User: The target is a DinB family protein from Flavobacterium.

Target sequence: MGLNEKIEIFKKTLNYVLVENSAKPVEDFEIKPSENKWSKKEILGHLIDSAINNIQRFTEIQTFEKPYKISTYNPDDLVKSNDYQNKNNQELLDLWMNLNLHILHIVKNQTNETLTYQLILPNGELSDLQFLIEDYFDHLYHHLNQINPKWI

Starting minibinder: MTEDEREKLAEKLIEEAANKAYAFAKEEGGERAGRMLYRFLNLQDFDTATEKDFEAFRKFAEKLVGPENAEKALEIFKAYKKRFDEEKAARQ

Predicted complex (target, then binder):
């Protein structure tokens, strides 16, 4: 499957989440399964963190020395520090949607040349921008399925 | 028309449709309704839009602005799709 087809799937997924959440709120959105496990709301917060960090990665690689070394972040630390559990539900959903609309803009503007820009993954392996974008989509779908399987 | 020119036309007309739907829905259902219809239309592709997409839009808009206003908002979507098809055909 080519990147253009994956971008179309990403667009359709965003649209489907927009529609489904408007029709029916996610069940048990704020329920923490245990003190040490994320609520669905906190999983959405983790997706916000992923979007922010990957916007930075997708844009820095355009001008930084290549191979571009991916910085890492600690998911639990960020979810805790951002305090997503205590934010207004609709404000979080809107933030998540707007960040992903911006990601859509960024990824649609990549060229065959920029997609080959070299990077070093957190595990030390050499890769490129196209893989990073595709990995972003896969991670997004994985967590959207955890929040609401009907979204996928 | 080249594929690049067709894509730019579709994006231009989608943005115009989205802005018009925003203005209408904001007046009828408030700022949130306006933003939601804008987002829905901004995620569409006129080159591939079908009756299924129109029906999805109608149902979405109905929950935000009610059935009568949803039909009016749908007419915006349909008018811009028709304009896209006409401009695409005129370049052939």
């Amino acid at each position: 499957m080519g990147l253009n087809e994956k971008i179309e799937i990403f667009k359709k997924t965003l649209n489907y989440v927009l529609v489904e959440n408007s029709a029916k709120p996610v069940e048990d959105f704020e329920i923490k399964p245990s003190e040490n496990k994320w609520s669905k709301k906190e999983i959405l917060g983790h997706l916000i963190d992923s979007a922010i960090n990957n916007i930075q990665r997708f844009t820095e690689i355009q001008t930084f020395e290549k191979p571009y070394k991916i910085s890492t972040y600690n998911p639990d630390d960020l979810v805790k520090s951002n305090d997503y559990q205590n934010k207004n539900n609709q404000e979080l959903l809107d933030l998540w949607m707007n960040l992903n609309l911006h990601i859509l803009h960024i990824v649609k503007n990549q060229t065959n040349e920029t997609l080959t820009y070299q990077l070093i993954l957190p595990n030390g392996e050499l890769s490129d921008l196209q893989f990073l974008i595709e990995d972003y989509f896969d991670h997004l779908y994985h967590h959207l399925n955890q929040i609401n399987p009907k979204w996928i | 028309m080249t594929e690049d020119e067709r894509e730019k036309l579709a994006e231009k007309l989608i943005e115009e449709a989205a802005n018009k739907a925003y203005a209408f829905a904001k007046e009828e259902g408030g700022e949130r309704a306006g933003r939601m219809l804008y987002r829905f239309l901004n995620l569409q592709d006129f080159d591939t839009a079908t009756e299924k997409d129109f029906e999805a839009f109608r149902k979405f808009a109905e929950k935000l602005v009610g059935p009568e206003n949803a039909e009016k908002a749908l007419e915006i979507f349909k008018a811009y799709k028709k304009r896209f098809d006409e401009e695409k055909a005129a370049r052939q």

All structures and binding outcomes here are computed predictions, not measurements.

Can you tell me whether F60I damages the binder's interface with the target?

Expert: Yes, predicted binding suffers badly. F60, on binder helix 3, rests against the target's L18, V19 and S22, and with isoleucine there the binder has no reliable docked position. The smaller, branched side chain probably cannot cover the patch as the ring does.

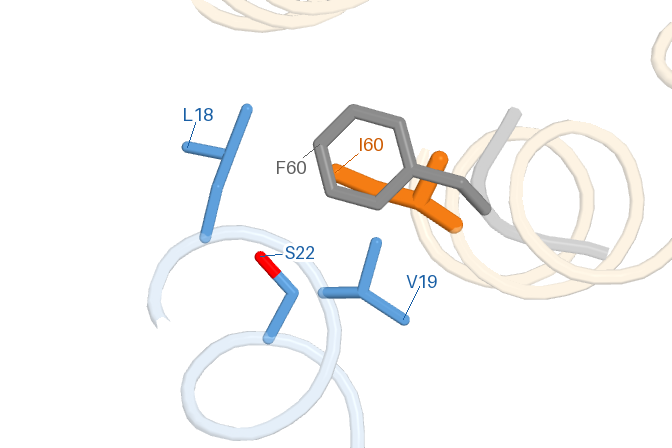
F60I beside target L18, V19 and S22, with the old side chain gray, the new one orange and target residues blue. In every panel, a dashed line is a polar contact in that particular model; the text follows the consensus of the predictions, so the two can differ.

User: Relative to the running best, is the variant with F40L and L43F a tighter or a looser binder?

Expert: Much looser, by prediction. On binder helix 2, F40 touches target V19, while L43 nestles among target L14, N15 and L101. No convincing complex forms after the swaps. Shrinking one side chain and enlarging the other may spoil the fit, but their effects cannot be separated.

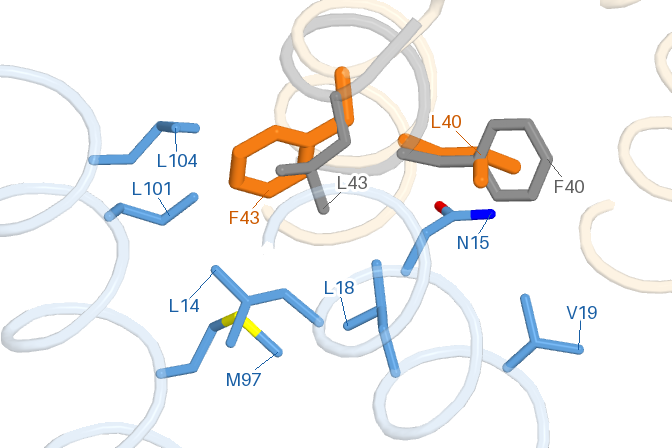
F40L and L43F laid onto the earlier design's pose, near target L14, N15, V19 and L101.

User: With R32L, does the binder become less sticky toward the target?

Expert: Yes, it is predicted to be far less sticky. R32, on binder helix 2, lies against target Q90 and hydrogen bonds to it. Leucine's side chain cannot make that bond, which may be why the variant finds no clear placement.

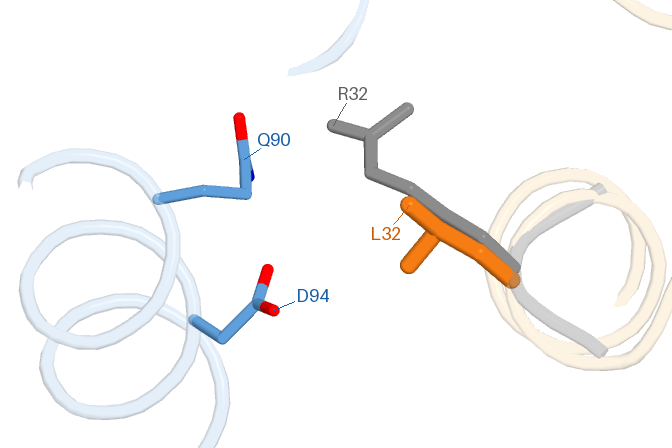
R32L laid onto the earlier design's pose, near target Q90 and D94.

User: Is E7Y likely to be harmful to binding?

Expert: No, it is predicted to help. E7, on binder helix 1, has no steady partner, whereas tyrosine leans against target K108. The ring plausibly adds contact with the lysine's hydrocarbon stem. This variant replaces the start as the running best.

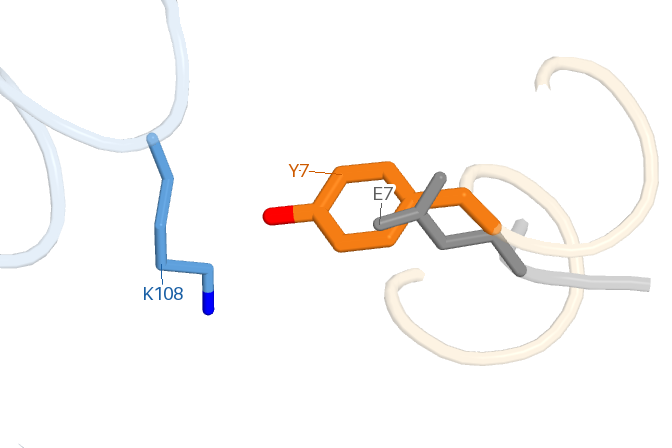
E7Y beside target K108.

User: Would L43Q damage the interface?

Expert: Yes, binding is expected to suffer severely. In the running best, binder L43 sits among target K11, L14, N15 and L101, and glutamine leaves the docking uncertain. A polar amide is probably costly to bury against those target leucines.

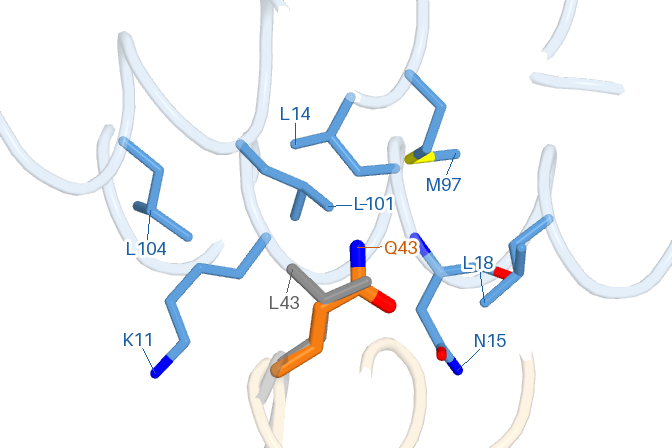
L43Q overlaid on the earlier design's pose, among target K11, L14, N15 and L101.

User: Is the variant with E11D and F60Y tighter or looser than the running best?

Expert: Far looser, in the prediction. E11, on binder helix 1, forms a salt bridge with target K108, and binder F60 covers target L18, V19 and S22. The variant has no dependable bound arrangement. Aspartate may fall short of the lysine, or tyrosine's hydroxyl may fit the patch poorly, or both.

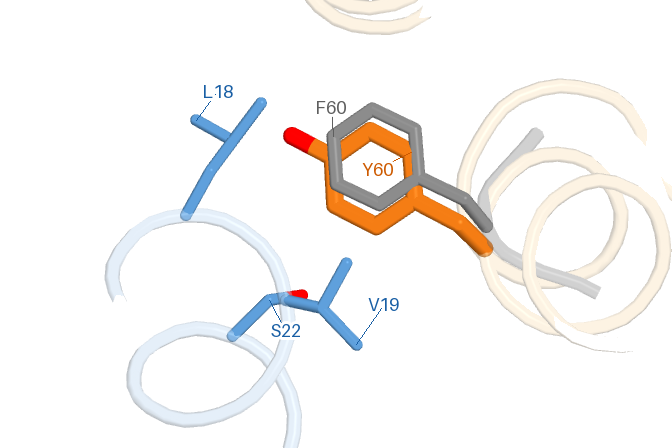
F60Y beside target L18, V19 and S22.

User: Does F60W make the binder less sticky?

Expert: Yes, predicted stickiness drops sharply. Phenylalanine fits against target L18, V19 and S22, but tryptophan yields no trustworthy complex. Taken with the isoleucine and tyrosine variants, this suggests that the site needs phenylalanine's particular size and shape, beyond just a hydrophobic or aromatic group.

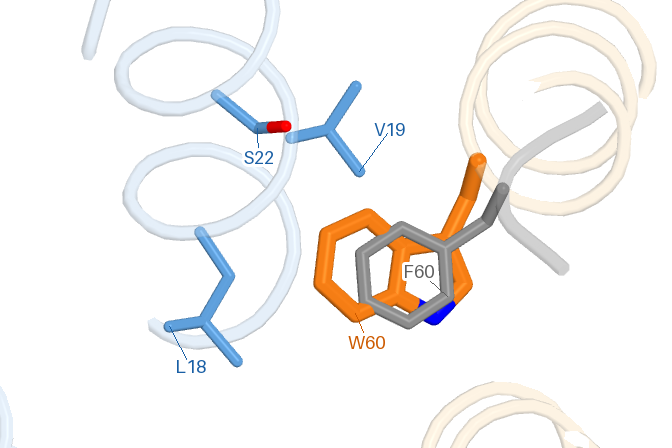
F60W beside target L18, V19 and S22.

User: Are R32G and F40L together likely to harm binding?

Expert: Yes, the predicted harm is large. In the running best, binder R32 touches target Q90 and pairs with target D94, while binder F40 lies against target N15 and V19. The variant cannot be placed with confidence. Glycine removes the charge and tends to loosen helices, and leucine offers less surface than the ring, so either could contribute.

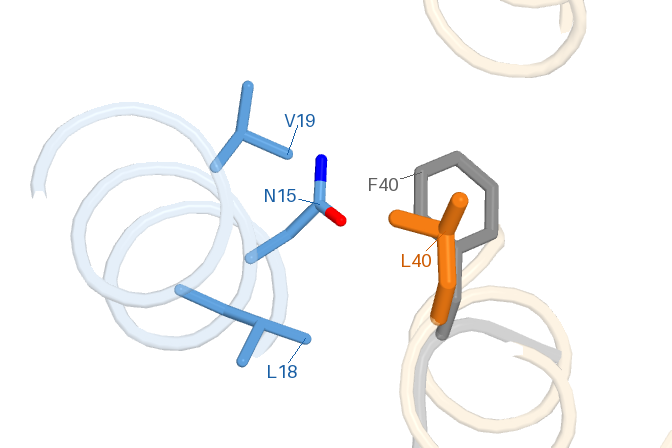
F40L beside target N15, L18 and V19.

User: Can you tell me whether A33V with M36Q damages the interface?

Expert: Yes, modelled binding suffers greatly. Both positions are on binder helix 2, where A33 makes no lasting target contact and M36 rests on target L18. No clear binding mode remains afterward. Glutamine may be too polar a partner for the leucine, though valine, a poorer helix former than alanine, could also be responsible.

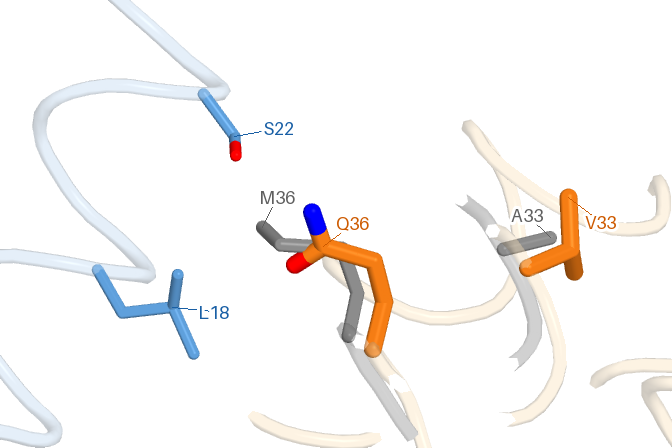
A33V and M36Q with target L18 and S22.

User: Against the running best, is the variant with R32H and M36Y tighter or looser?

Expert: Looser, as predicted. Binder H32 gives up the arginine's contact with target Q90 and its salt bridge to target D94. Binder Y36 still touches target L18 and adds hydrogen bonds to that same Q90 and D94. These may only partly replace the charge pair, although neither swap is seen alone.

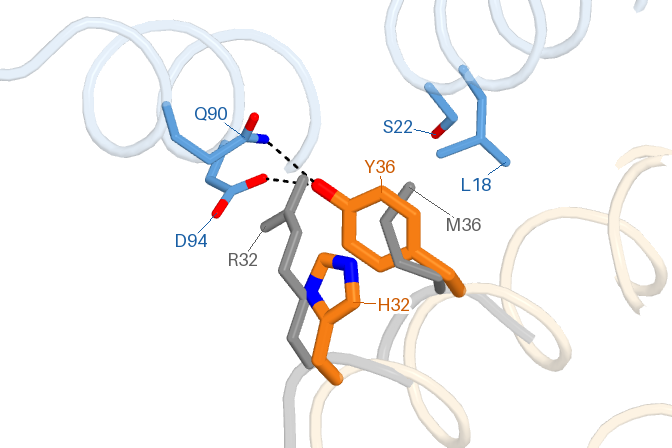
R32H and M36Y with target L18, S22, Q90 and D94.

User: With L43R, does the binder become less sticky?

Expert: Yes, it is expected to be much less sticky. Leucine tucks in among target K11, L14, N15 and L101, whereas arginine leaves the binder without a settled position. As with glutamine, the likely problem is burying a polar group, here with a positive charge near target K11 as well.

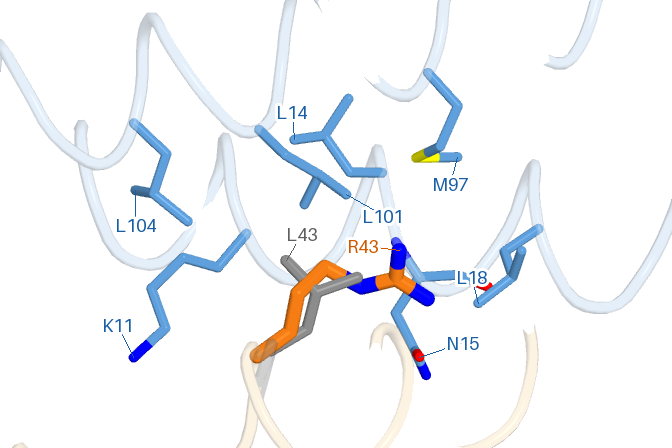
L43R overlaid on the earlier design's pose, among target K11, L14, N15 and L101.

User: Is N42M likely to hurt binding?

Expert: No, a large benefit is predicted. N42, on binder helix 2, has no stable target contact, and methionine just grazes target L101, L104 and K108. A flexible nonpolar chain may suit that leucine-rich surface, but such light contact does not fully explain the gain. N42M joins E7Y in the running best.

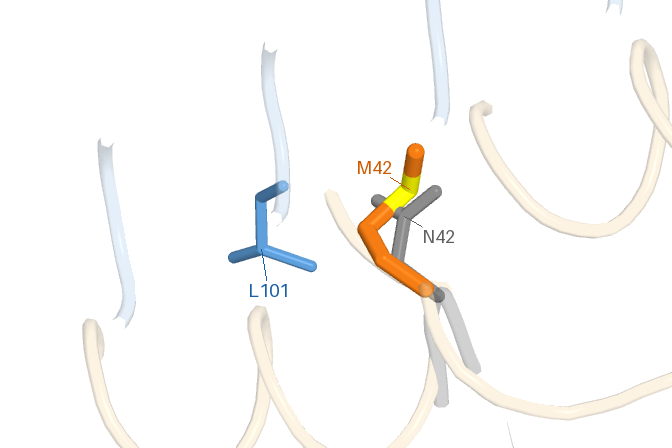
N42M beside target L101.

User: Does M36R damage the interface?

Expert: Yes, computed binding suffers heavily. The arginine gains a hydrogen bond to target S22 and a salt bridge to target D94, but methionine's contact with target L18 disappears, and binder R39 comes off L18 too. Covering that leucine appears to matter more than adding polar links around it.

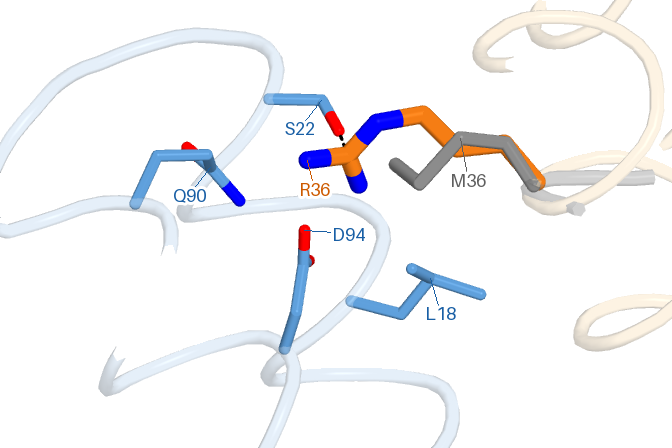
M36R with target L18, S22, Q90 and D94.

User: Is the variant with D45N and F46L a tighter or a looser binder than the running best?

Expert: Much tighter, by prediction. In a binder loop, D45 holds a negative charge close to target E8. Asparagine keeps the contact, removes the repulsion and forms a hydrogen bond to E8. Binder position 46 has no steady target contact before or after. Elsewhere, binder E11 gains a salt bridge to target K11, while also nearing the like charge of target E8. Charge relief at position 45 is a plausible cause, but F46L could act through the loop's shape. Both swaps enter the running best.

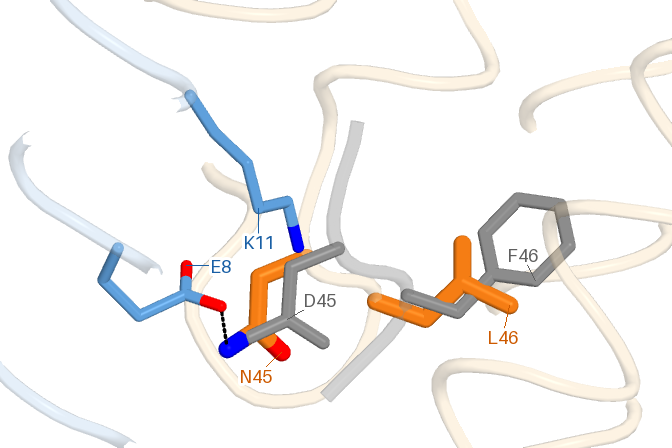
D45N and F46L with target E8 and K11.

User: With Y7T and M36A, does the binder become less sticky?

Expert: Yes, less sticky in the prediction. Binder Y7, which by now hydrogen bonds to target E8, gives way to a threonine with no steady partner, and binder A36 hardly reaches target L18. Binder E11 loses its bridge to target K11, along with its unfavorable closeness to E8, and binder R32 no longer rests on target Q90. Lost reach at either swapped position could explain the decline.

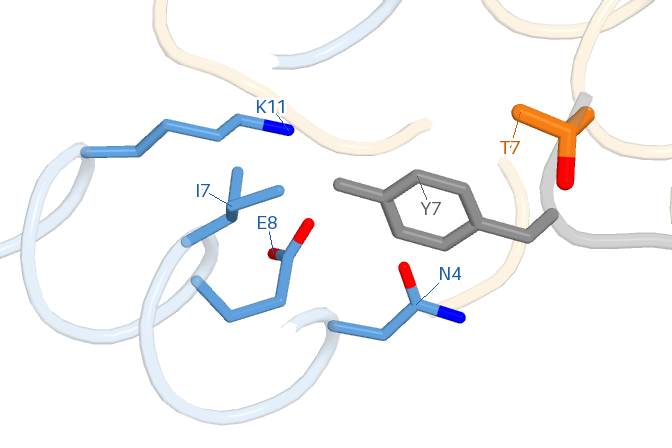
Y7T with target N4, I7, E8 and K11.

User: Is L64Y likely to be harmful to binding?

Expert: No, it is expected to be beneficial. L64, on binder helix 3, makes no consistent target contact, while tyrosine hydrogen bonds to target S22. Its length and hydroxyl probably let it reach a polar partner that leucine cannot use. L64Y is carried into the running best.

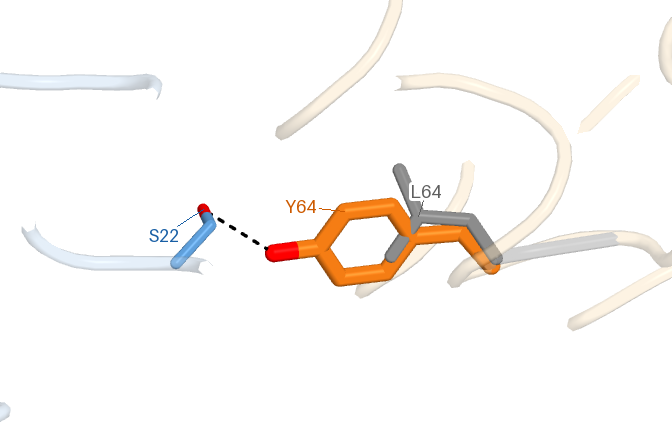
L64Y beside target S22.

User: Which design is best overall?

Expert: The one carrying E7Y, N42M, D45N, F46L and L64Y. It is predicted to bind far better than the start, and its interface is modelled with confidence.

Its sequence: MTEDERYKLAEKLIEEAANKAYAFAKEEGGERAGRMLYRFLMLQNLDTATEKDFEAFRKFAEKYVGPENAEKALEIFKAYKKRFDEEKAARQ

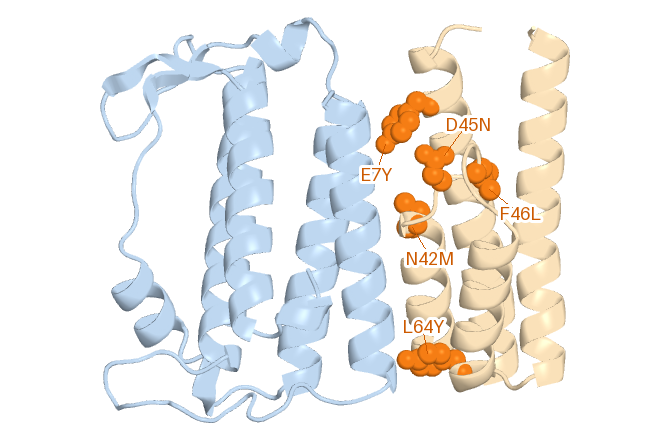
The whole final complex, with the target pale blue, the binder pale orange and side chains that differ from the start as orange spheres.

User: What does this target want from a binder?

Expert: The predictions favor a closely fitted nonpolar center. Binder L43 sits against target L14 and L101, while binder M36, F40 and F60 cover target L18 and V19. Single swaps support keeping M36, L43 and F60, whereas F40 changes only in pairs. Methionine is also strongly favored over asparagine at binder position 42, despite little direct contact.

Around that center, they favor long, complementary polar side chains. Binder R32 and R39 pair with target D94, binder E11 pairs with target K11 and K108, and binder Q44 hydrogen bonds to target K11 and N15, though the case for R39 and Q44 rests on contacts alone. Tyrosines at binder positions 7 and 64 reach target E8 and S22 respectively, and a neutral binder N45, accompanied by L46, suits target E8.

They argue against polar or charged side chains at binder position 43, resizing F60, removing the arginine at 32, trading coverage of target L18 for polar bonds, and probably a negative charge at binder position 45.